The starting design was an antibody Fv directed at an archaeal toxin. No assay was carried out, so every structure and every effect on binding described here is a model's prediction. Residues are numbered sequentially along each chain, not by an antibody scheme.

Target: MITWKNKPLIPDHNRNADGEMVELGLEIYQVIELLETGAEISRRKKGIIEKWCHRGQSIYIVAVEDYEDYWLIRHVGKIRATKDKLKIMRGEHHA

Starting design: VH: QVQLVQSGAEVKKPGASVKLSCKASGYTFTKYFIHWVRQAPGQSLEWLGWIEPKYGIIQYSQKFQDRVTITRDTSARTSYMELSSLRSGDTAVYFCARDEPHRLRGILVYWGKGTLVTVSS VL: DIQMTQSPDSLAVSLGERATINCKSSQSLYSKSFKGNRLAWYQQKPGQPPKVLIYWASNRASGVPDRFSASGSGTDFTLTISSLQAADVAVYYCHQNSLQSQTFGQGTKVEIK

The predicted pose of the binder on its target:
């Protein structure tokens, strides 16, 4: 049974997440690994959790929305791991 | 035009397993969940689980999770439900049903005709 | 799991009269995300699979006659058939449809008096 925090995790088939997973070659178990190991990024929108995972020269991004009885995968992405992005992951803001 | 065609009736002995099939047509198989629901003679409906067919995401009923296995073959547009360690209380009609996407997820609009499984000595 | 209890277990109603079926859940079915209750009603005739009548507690499914209506919120829900017809003789089930776990009520058999 594939769950995260005891709720099923479902890609958004109507919007971008399904296509993004195909483009990145990600299966559900890999998305769960990113969610479990990633640094949580602060977001203003309630019910959305965004995780960033540093992997080599890249940061993988996963955003999920809490629908109470399941998680919806809203976004999966990959960006370059620049110094500015890594500072965001670490919560550093003494600039 | 949406159809769910289920496999034929089964007679099994206690302790055996049964694997039922549900072949879908008339829609894009990977966009809709398949649910499995059973009904013992004269009794209410019992939900067994659902499968999201594209990625193979599954949720099982807590009551059945140790004995039920739901799978799919996307090229055959077919879902399977296997129930192990059968007992007489598993005698029932087993339905597959398709839900609807988005806010209608979990609402069972299209149903197969059901498969009777009889478990007897 | 959420328990679903219907009342009555059986109901005999004269043609053209009102039939009322109640359903109670052990927990609230309200979803803040959808601003509605995860409760559906199904009709089942002998030898047939169930047919959905109502979803989100009060919305009629496509093709369901106006004489079927439903209301309720939280834990208490009601299905009403305003003028019973012969075609409405069936067993009716309430259903909570959370994606984590789903439960049907025990059913209410509706007959013509």
């Amino acid at each position: 049974m594939i769950t995260w925090k005891n709720k099923p995790l479902i890609p958004d088939h109507n919007r971008n997440a399904d296509g993004e997973m195909v483009e990145l070659g990600l299966e559900i178990y890999q998305v769960i690994e990113l969610l479990e190991t990633g640094a949580e990024i602060s977001r203003r929108k309630k019910g959305i959790i965004e995780k960033w995972c540093h992997r080599g020269q890249s940061i993988y991004i996963v955003a999920v929305e809490d629908y109470e009885d399941y998680w919806l995968i809203r976004h999966v992405g990959k960006i370059r791991a620049t110094k500015d992005k890594l500072k965001i992951m670490r919560g550093e803001h003494h600039a | 035009q949406v159809q769910l065609v289920q496999s034929g009736a089964e007679v099994k002995k206690p302790g055996a397993s049964v694997k039922l099939s549900c072949k879908a047509s008339g829609y894009t198989f990977t966009k809709y969940f398949i649910h499995w629901v059973r009904q013992a003679p004269g009794q209410s409906l019992e939900w067994l689980g659902w499968i999201e067919p594209k990625y193979g995401i599954i949720q099982y009923s807590q009551k059945f999770q140790d004995r039920v296995t739901i799978t799919r073959d996307t090229s055959a547009r077919t879902s399977y439900m296997e129930l192990s360690s059968l007992r007489s209380g598993d005698t029932a009609v087993y339905f597959c049903a398709r839900d609807e996407p988005h806010r209608l997820r979990g609402i069972l609009v299209y149903w197969g005709k059901g498969t009777l499984v009889t478990v007897s000595s | 799991d959420i328990q679903m209890t219907q009342s009555p277990d059986s109901l005999a109603v004269s043609l053209g009269e009102r039939a009322t079926i109640n359903c109670k859940s052990s927990q609230s079915l309200y979803s803040k995300s959808f601003k509605g209750n995860r409760l559906a009603w199904y009709q089942q005739k002998p030898g047939q699979p169930p047919k959905v009548l109502i979803y989100w507690a009060s919305n009629r499914a496509s093709g369901v006659p106006d004489r079927f209506s439903a209301s309720g919120s939280g834990t208490d829900f009601t299905l009403t058939i305003s003028s019973l017809q012969a075609a409405d003789v069936a067993v009716y089930y309430c259903h909570q449809n959370s994606l984590q776990s789903q439960t049907f009520g025990q059913g209410t058999k509706v007959e013509i008096k």

The Fv straddled two patches. In heavy-chain CDR-H2, Tyr55 lay against the target's Pro11, Asp18, Met21 and Ile28, while Glu52 and Lys54 reached His13 and Asp18. Heavy-chain Phe33 and Trp50 covered the target's Ile10. Light-chain CDR-L1 and CDR-L3 gripped the target's acidic loop from Tyr67 to Tyr70.

## Candidate 1: light-chain S33K

The S33K variant was predicted to bring no gain and no loss in binding. Ser33 had rested on the target's Tyr67. Lysine kept that contact, added a salt bridge to Glu65 and hydrogen-bonded to Glu68 through its backbone. Exposed salt bridges often barely repay the cost of displacing water, which may explain the tie.

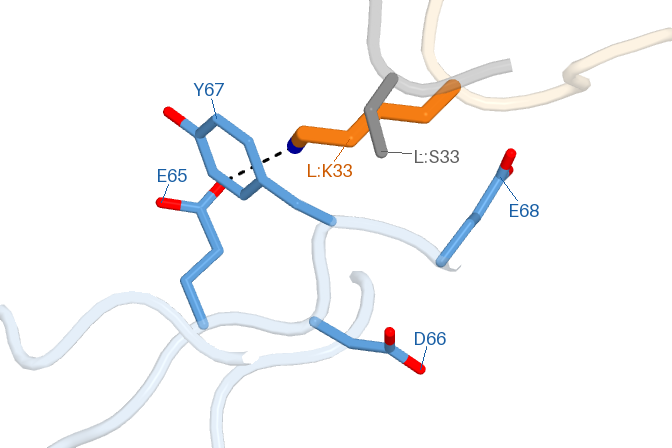
Light-chain S33K beside the target's Glu65 to Glu68, with the old side chain gray, the new one orange and target residues blue. Only one of the repeated predictions is pictured each time, with dashes for its possible hydrogen bonds; some don't hold up in repeat predictions, and the text doesn't count them.

## Candidate 2: light-chain F34Y

After F34Y, the binder was predicted to lose affinity relative to the current lead. Phe34 had leaned on the target's Tyr67. The edit added only a hydroxyl, but the complex could not be modelled reliably, leaving the cause unclear.

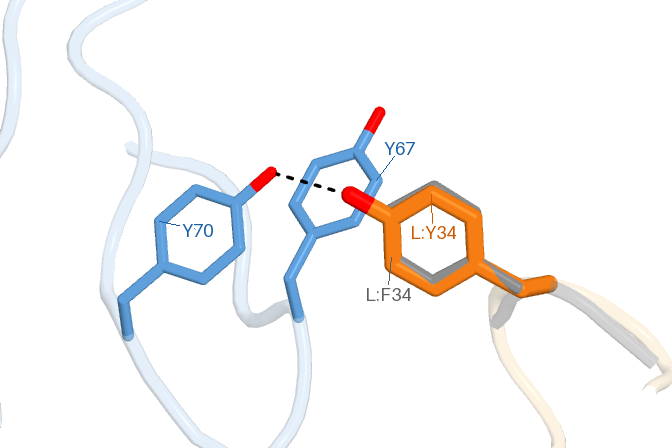
Light-chain F34Y near the target's Tyr67 and Tyr70.

## Candidate 3: heavy-chain Y55W, light-chain S31R/S98R

The predicted binding outlook for Y55W/S31R/S98R was strongly negative. Tyr55 had sat among Pro11, Met21 and Ile28 of the target, Ser31 had hydrogen-bonded to Glu68, and Ser98 had grazed Asp69. All three replacements were bulkier, so crowding is plausible, but no dependable structure emerged to show it.

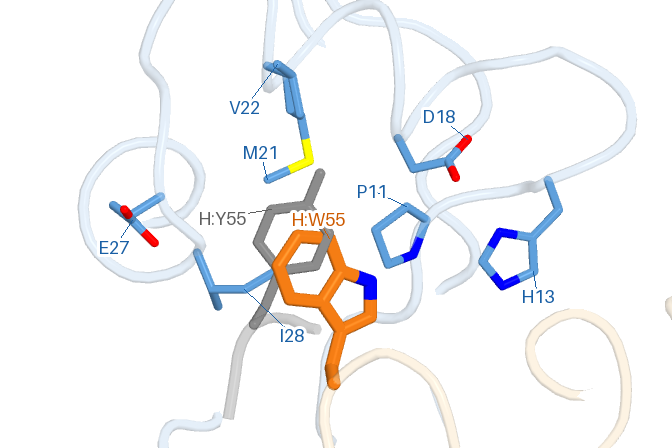
Heavy-chain Y55W among the target's Pro11, Asp18, Met21, Val22 and Ile28.

## Candidate 4: heavy-chain Y55F

The Y55F variant was a keeper, predicted to bind far better, and became the current lead. Phenylalanine gave up tyrosine's hydrogen bonds to the target's Asp18, kept its other contacts and also reached Val22. Asp18 changed salt-bridge partners from heavy-chain Lys54 to heavy-chain Lys31, which also bonded to the backbone of the target's His13. This largely nonpolar pocket probably suited a plain ring, with Asp18 satisfied from elsewhere.

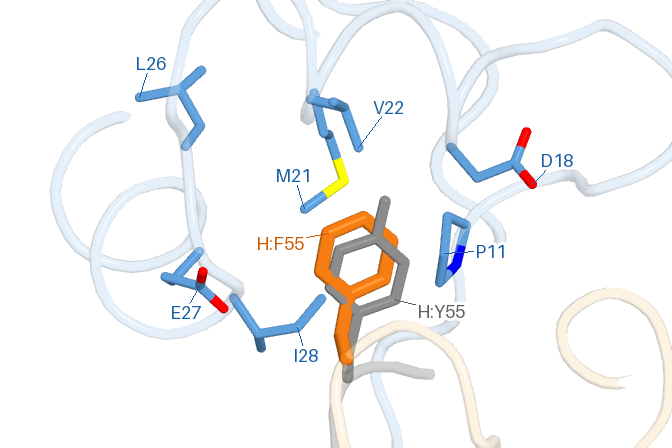
Heavy-chain Y55F among the target's Pro11, Asp18, Met21, Val22 and Ile28.

## Candidate 5: light-chain S31H/S33F/L99N

After S31H/S33F/L99N, the binder was predicted to show a large loss in affinity against the new lead. Both serines had hydrogen-bonded to the target's Glu68, and Leu99 had covered Tyr70. Two rings replaced small residues and an amide replaced a nonpolar one, but the docking was too uncertain to apportion blame.

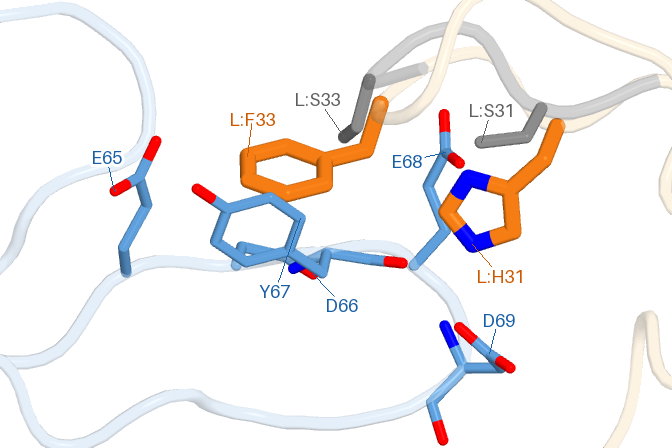
Light-chain S31H/S33F laid onto the earlier design's pose, beside the target's Glu65 to Asp69.

## Candidate 6: light-chain K32E

The predicted binding outlook for K32E was neutral. Lys32 had bonded to the target's Glu68 through its backbone, whereas glutamate only brushed that residue. Heavy-chain Pro101 picked up the target's Asn14. Reversing a charge beside an acidic loop might have been costly, so this side chain probably contributed little.

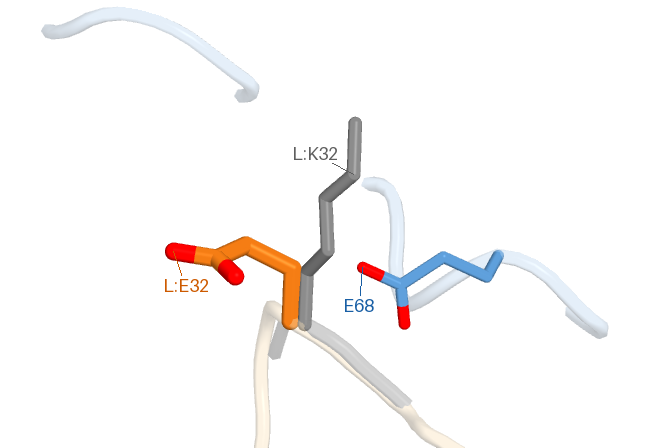
Light-chain K32E near the target's Glu68.

## Candidate 7: heavy-chain I57P, light-chain S31G/L99E

The I57P/S31G/L99E variant was dropped, being predicted to bind far worse. The original residues had met the target's Ile28, Glu68, and Asp69 and Tyr70, respectively. The variant could not be placed with confidence. A restricted backbone, a missing hydroxyl and an acid beside Asp69 were all possible liabilities.

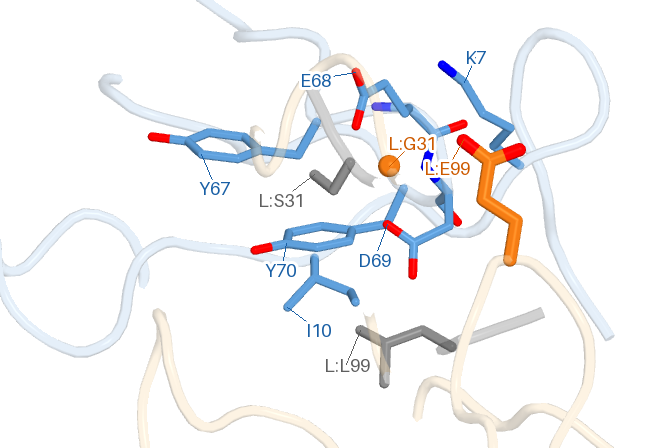
Light-chain S31G/L99E laid onto the earlier design's pose, near the target's Tyr67 to Tyr70.

## Candidate 8: light-chain Q100L

After Q100L, the binder's predicted affinity was on a par with the current lead's. Leucine lost glutamine's hydrogen bond to the backbone of the target's Asn6, stayed against Asp69 and reached Pro8. Light-chain Ser98 gained a hydrogen bond to Asp69, while heavy-chain Phe55 left Val22. These exchanges apparently cancelled out.

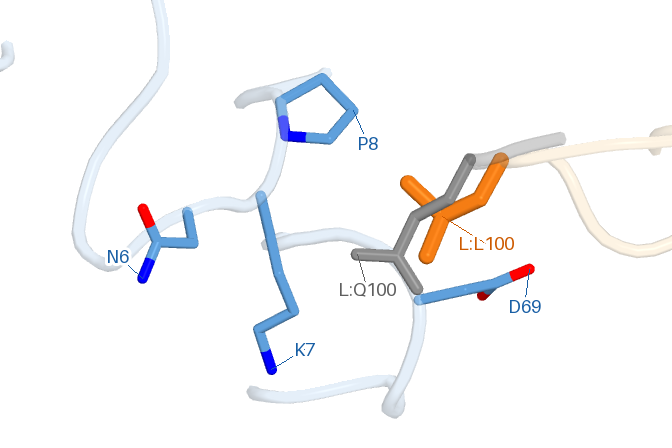
Light-chain Q100L near the target's Asn6, Lys7, Pro8 and Asp69.

## Candidate 9: heavy-chain F33N

The predicted binding outlook for F33N was negative. Phe33 had covered the target's Ile10, which the smaller, polar asparagine hardly reached. New contacts elsewhere did not compensate, suggesting that Ile10 needed a broad nonpolar partner.

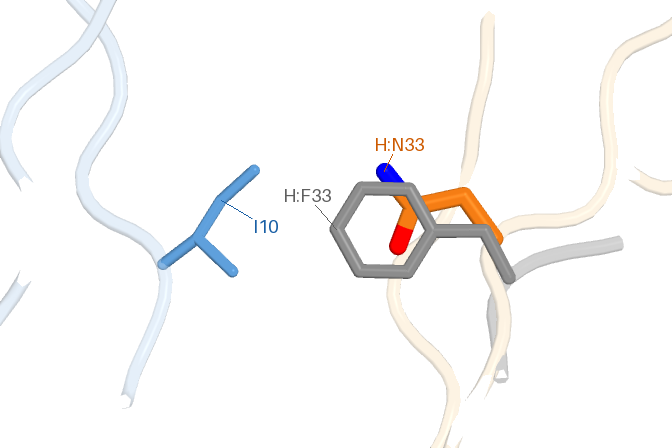
Heavy-chain F33N beside the target's Ile10.

## Candidate 10: heavy-chain I57V/R105E, light-chain S31N

The I57V/R105E/S31N variant was predicted to bind far worse and was dropped. Valine kept the target's Ile28 and added Ile10, while Glu105 lost arginine's faint contact with His13. Asn31 bonded to the backbone of the target's Tyr67 instead of to Glu68. Heavy-chain Trp50 and Phe55 also slipped off Pro8 and Val22, respectively. No single edit could be held responsible.

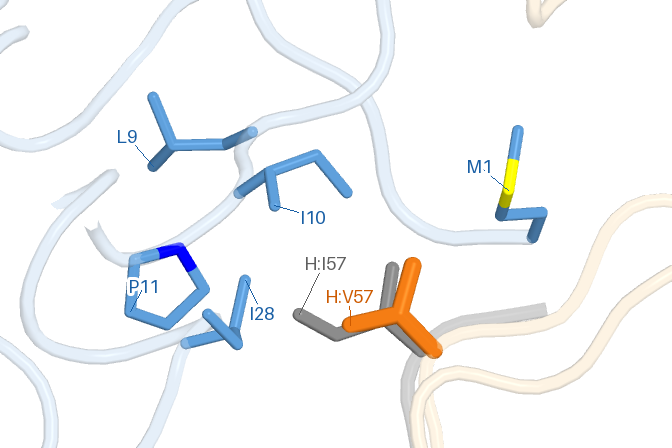
Heavy-chain I57V near the target's Ile10, Pro11 and Ile28.

## Candidate 11: light-chain F34H

After F34H, the binder was predicted to match the current lead in affinity. Histidine rested on the target's Tyr67 as phenylalanine had, although light-chain Ser33 lost its backbone bond to Glu68. Given the earlier loss with tyrosine, this position may accept a polar ring more readily than a longer one.

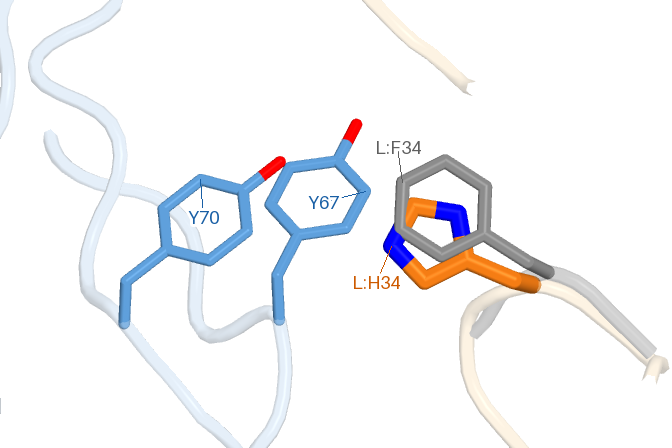
Light-chain F34H near the target's Tyr67 and Tyr70.

## Candidate 12: light-chain K32H

The predicted binding outlook for K32H was neutral. Histidine preserved the backbone hydrogen bond to the target's Glu68. Since such a bond needs no particular side chain, the result agreed with the tolerance shown for glutamate.

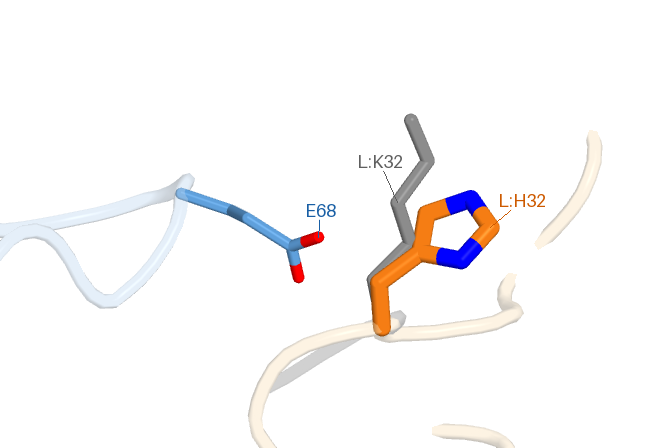
Light-chain K32H near the target's Glu68.

## Candidate 13: light-chain S33M

The S33M variant was dropped, with weaker predicted binding. Methionine kept serine's contact with the target's Tyr67 and its backbone bond to Glu68, and also leaned on Glu68. The contacts did not explain the loss. Possibly a long side chain near these acids was tolerable only when, like lysine, it offered a positive charge.

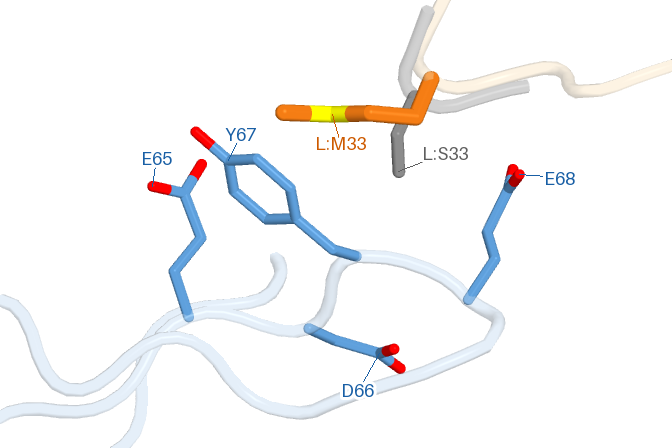
Light-chain S33M beside the target's Glu65 to Glu68.

## Candidate 14: heavy-chain I57P

After I57P alone, the binder was predicted to lose affinity. Proline still touched the target's Ile28, and heavy-chain Lys54 regained its salt bridge to Asp18, so the contacts gave no clear cause. Proline may have strained the loop carrying Phe55. This loss was smaller than candidate 7's, implying that the light-chain edits there had also hurt.

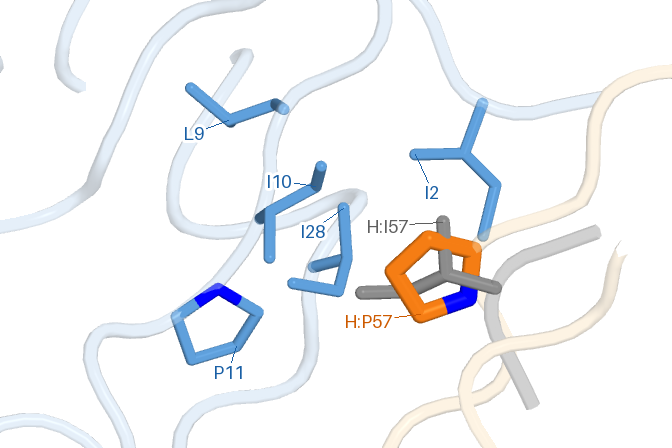
Heavy-chain I57P near the target's Ile10, Pro11 and Ile28.

## Candidate 15: heavy-chain R105K, light-chain S33D/R38K

The predicted binding outlook for R105K/S33D/R38K was strongly negative. Asp33 stayed on the target's Tyr67 but brought a negative charge close to Glu68. Lys38 kept arginine's salt bridge to Asp69 without lying against it, and Lys105 made no lasting contact. Heavy-chain Trp50 also left the target's Pro8 and Ile10. Repulsion and looser packing were both plausible causes.

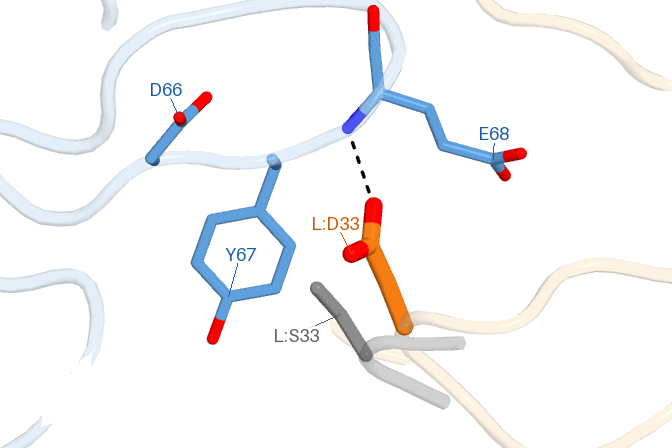
Light-chain S33D beside the target's Asp66, Tyr67 and Glu68.

## Candidate 16: heavy-chain K54Y

The K54Y variant was predicted to bind far worse and was dropped. Lys54 had only skimmed the target's His13 and Val22, whereas tyrosine pressed against both and against Asp18. More contact was evidently not enough; the rigid ring may have crowded the rim of the Phe55 pocket.

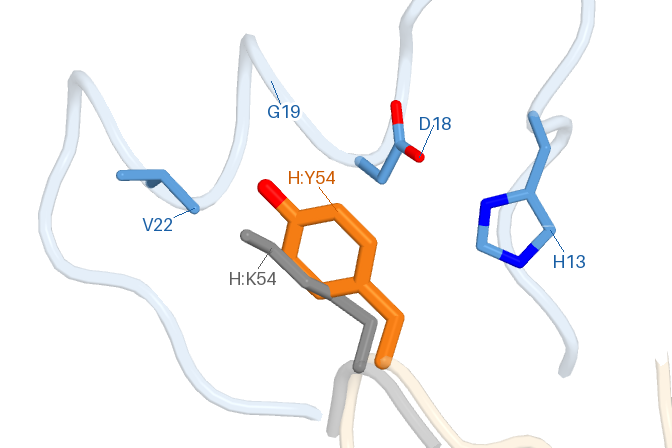
Heavy-chain K54Y near the target's His13, Asp18, Gly19 and Val22.

## Candidate 17: heavy-chain W50L

After W50L, the binder was predicted to lose affinity relative to the current lead. Tryptophan had spanned the target's Pro8 and Ile10, and leucine held neither. Light-chain Leu99 and Gln100 picked up those residues without rescuing the design. Nonpolar character alone seemed insufficient without the large ring's reach.

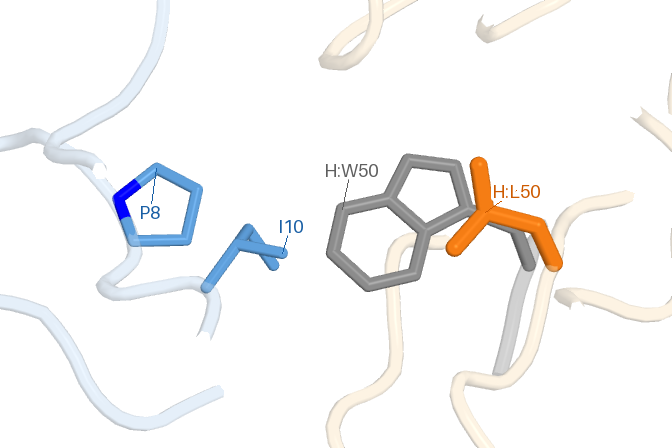
Heavy-chain W50L near the target's Pro8 and Ile10.

## Candidate 18: heavy-chain K54Q/R105L, light-chain F34H

The predicted binding outlook for K54Q/R105L/F34H was positive, and it became the current lead. Gln54 skimmed the target's His13 and Val22 much as lysine had. Leu105 exchanged arginine's marginal contact with His13 for a seat on Tyr70, and His34 touched both Tyr67 and Tyr70. Better burial of Tyr70 is a reasonable explanation. F34H alone had been neutral, which points toward the heavy-chain edits or the combination, but neither heavy-chain edit was tested alone.

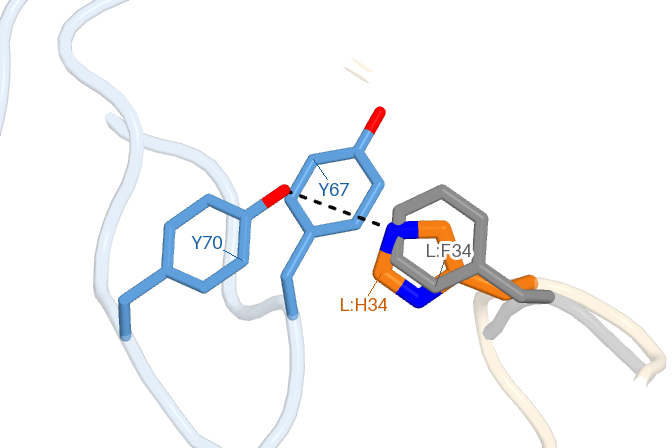
Light-chain F34H beside the target's Tyr67 and Tyr70.

## The final design

Candidate 18 was the best design overall, carrying heavy-chain K54Q/Y55F/R105L and light-chain F34H. It was predicted to bind far better than the starting design, with a confidently modelled interface.

Final design: VH: QVQLVQSGAEVKKPGASVKLSCKASGYTFTKYFIHWVRQAPGQSLEWLGWIEPQFGIIQYSQKFQDRVTITRDTSARTSYMELSSLRSGDTAVYFCARDEPHRLLGILVYWGKGTLVTVSS VL: DIQMTQSPDSLAVSLGERATINCKSSQSLYSKSHKGNRLAWYQQKPGQPPKVLIYWASNRASGVPDRFSASGSGTDFTLTISSLQAADVAVYYCHQNSLQSQTFGQGTKVEIK

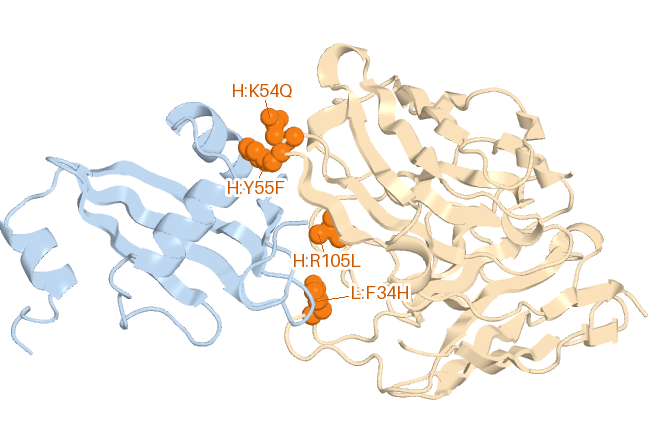
The final complex, with the target pale blue, the binder pale orange and side chains that differ from the start as orange spheres.

## What this target wants

On the heavy-chain side, the predictions favored nonpolar cover: phenylalanine at 55 in the target's Pro11, Met21, Val22 and Ile28 pocket, the large aromatics Phe33 and Trp50 over Ile10, and Ile57 against Ile28. Around that core, heavy-chain Lys31 paired with the target's Asp18, and Glu52 with His13.

At the target's acidic loop, the favored design used light-chain Arg38 for salt bridges to Glu68 and Asp69, and Ser31 for a hydrogen bond to Glu68. Light-chain His34 and Leu99 joined heavy-chain Leu105 around Tyr70. Light-chain positions 32 and 100 tolerated the changes tried.

The predictions disfavored shrinking heavy-chain Phe33 or Trp50, tyrosine at heavy-chain 54 or 55 or light-chain 34, proline at heavy-chain 57, and methionine at light-chain 33. They also argued for caution in replacing light-chain Ser31 or adding acids beside the acidic loop at light-chain 33 or 99, although those changes were tested only in combinations.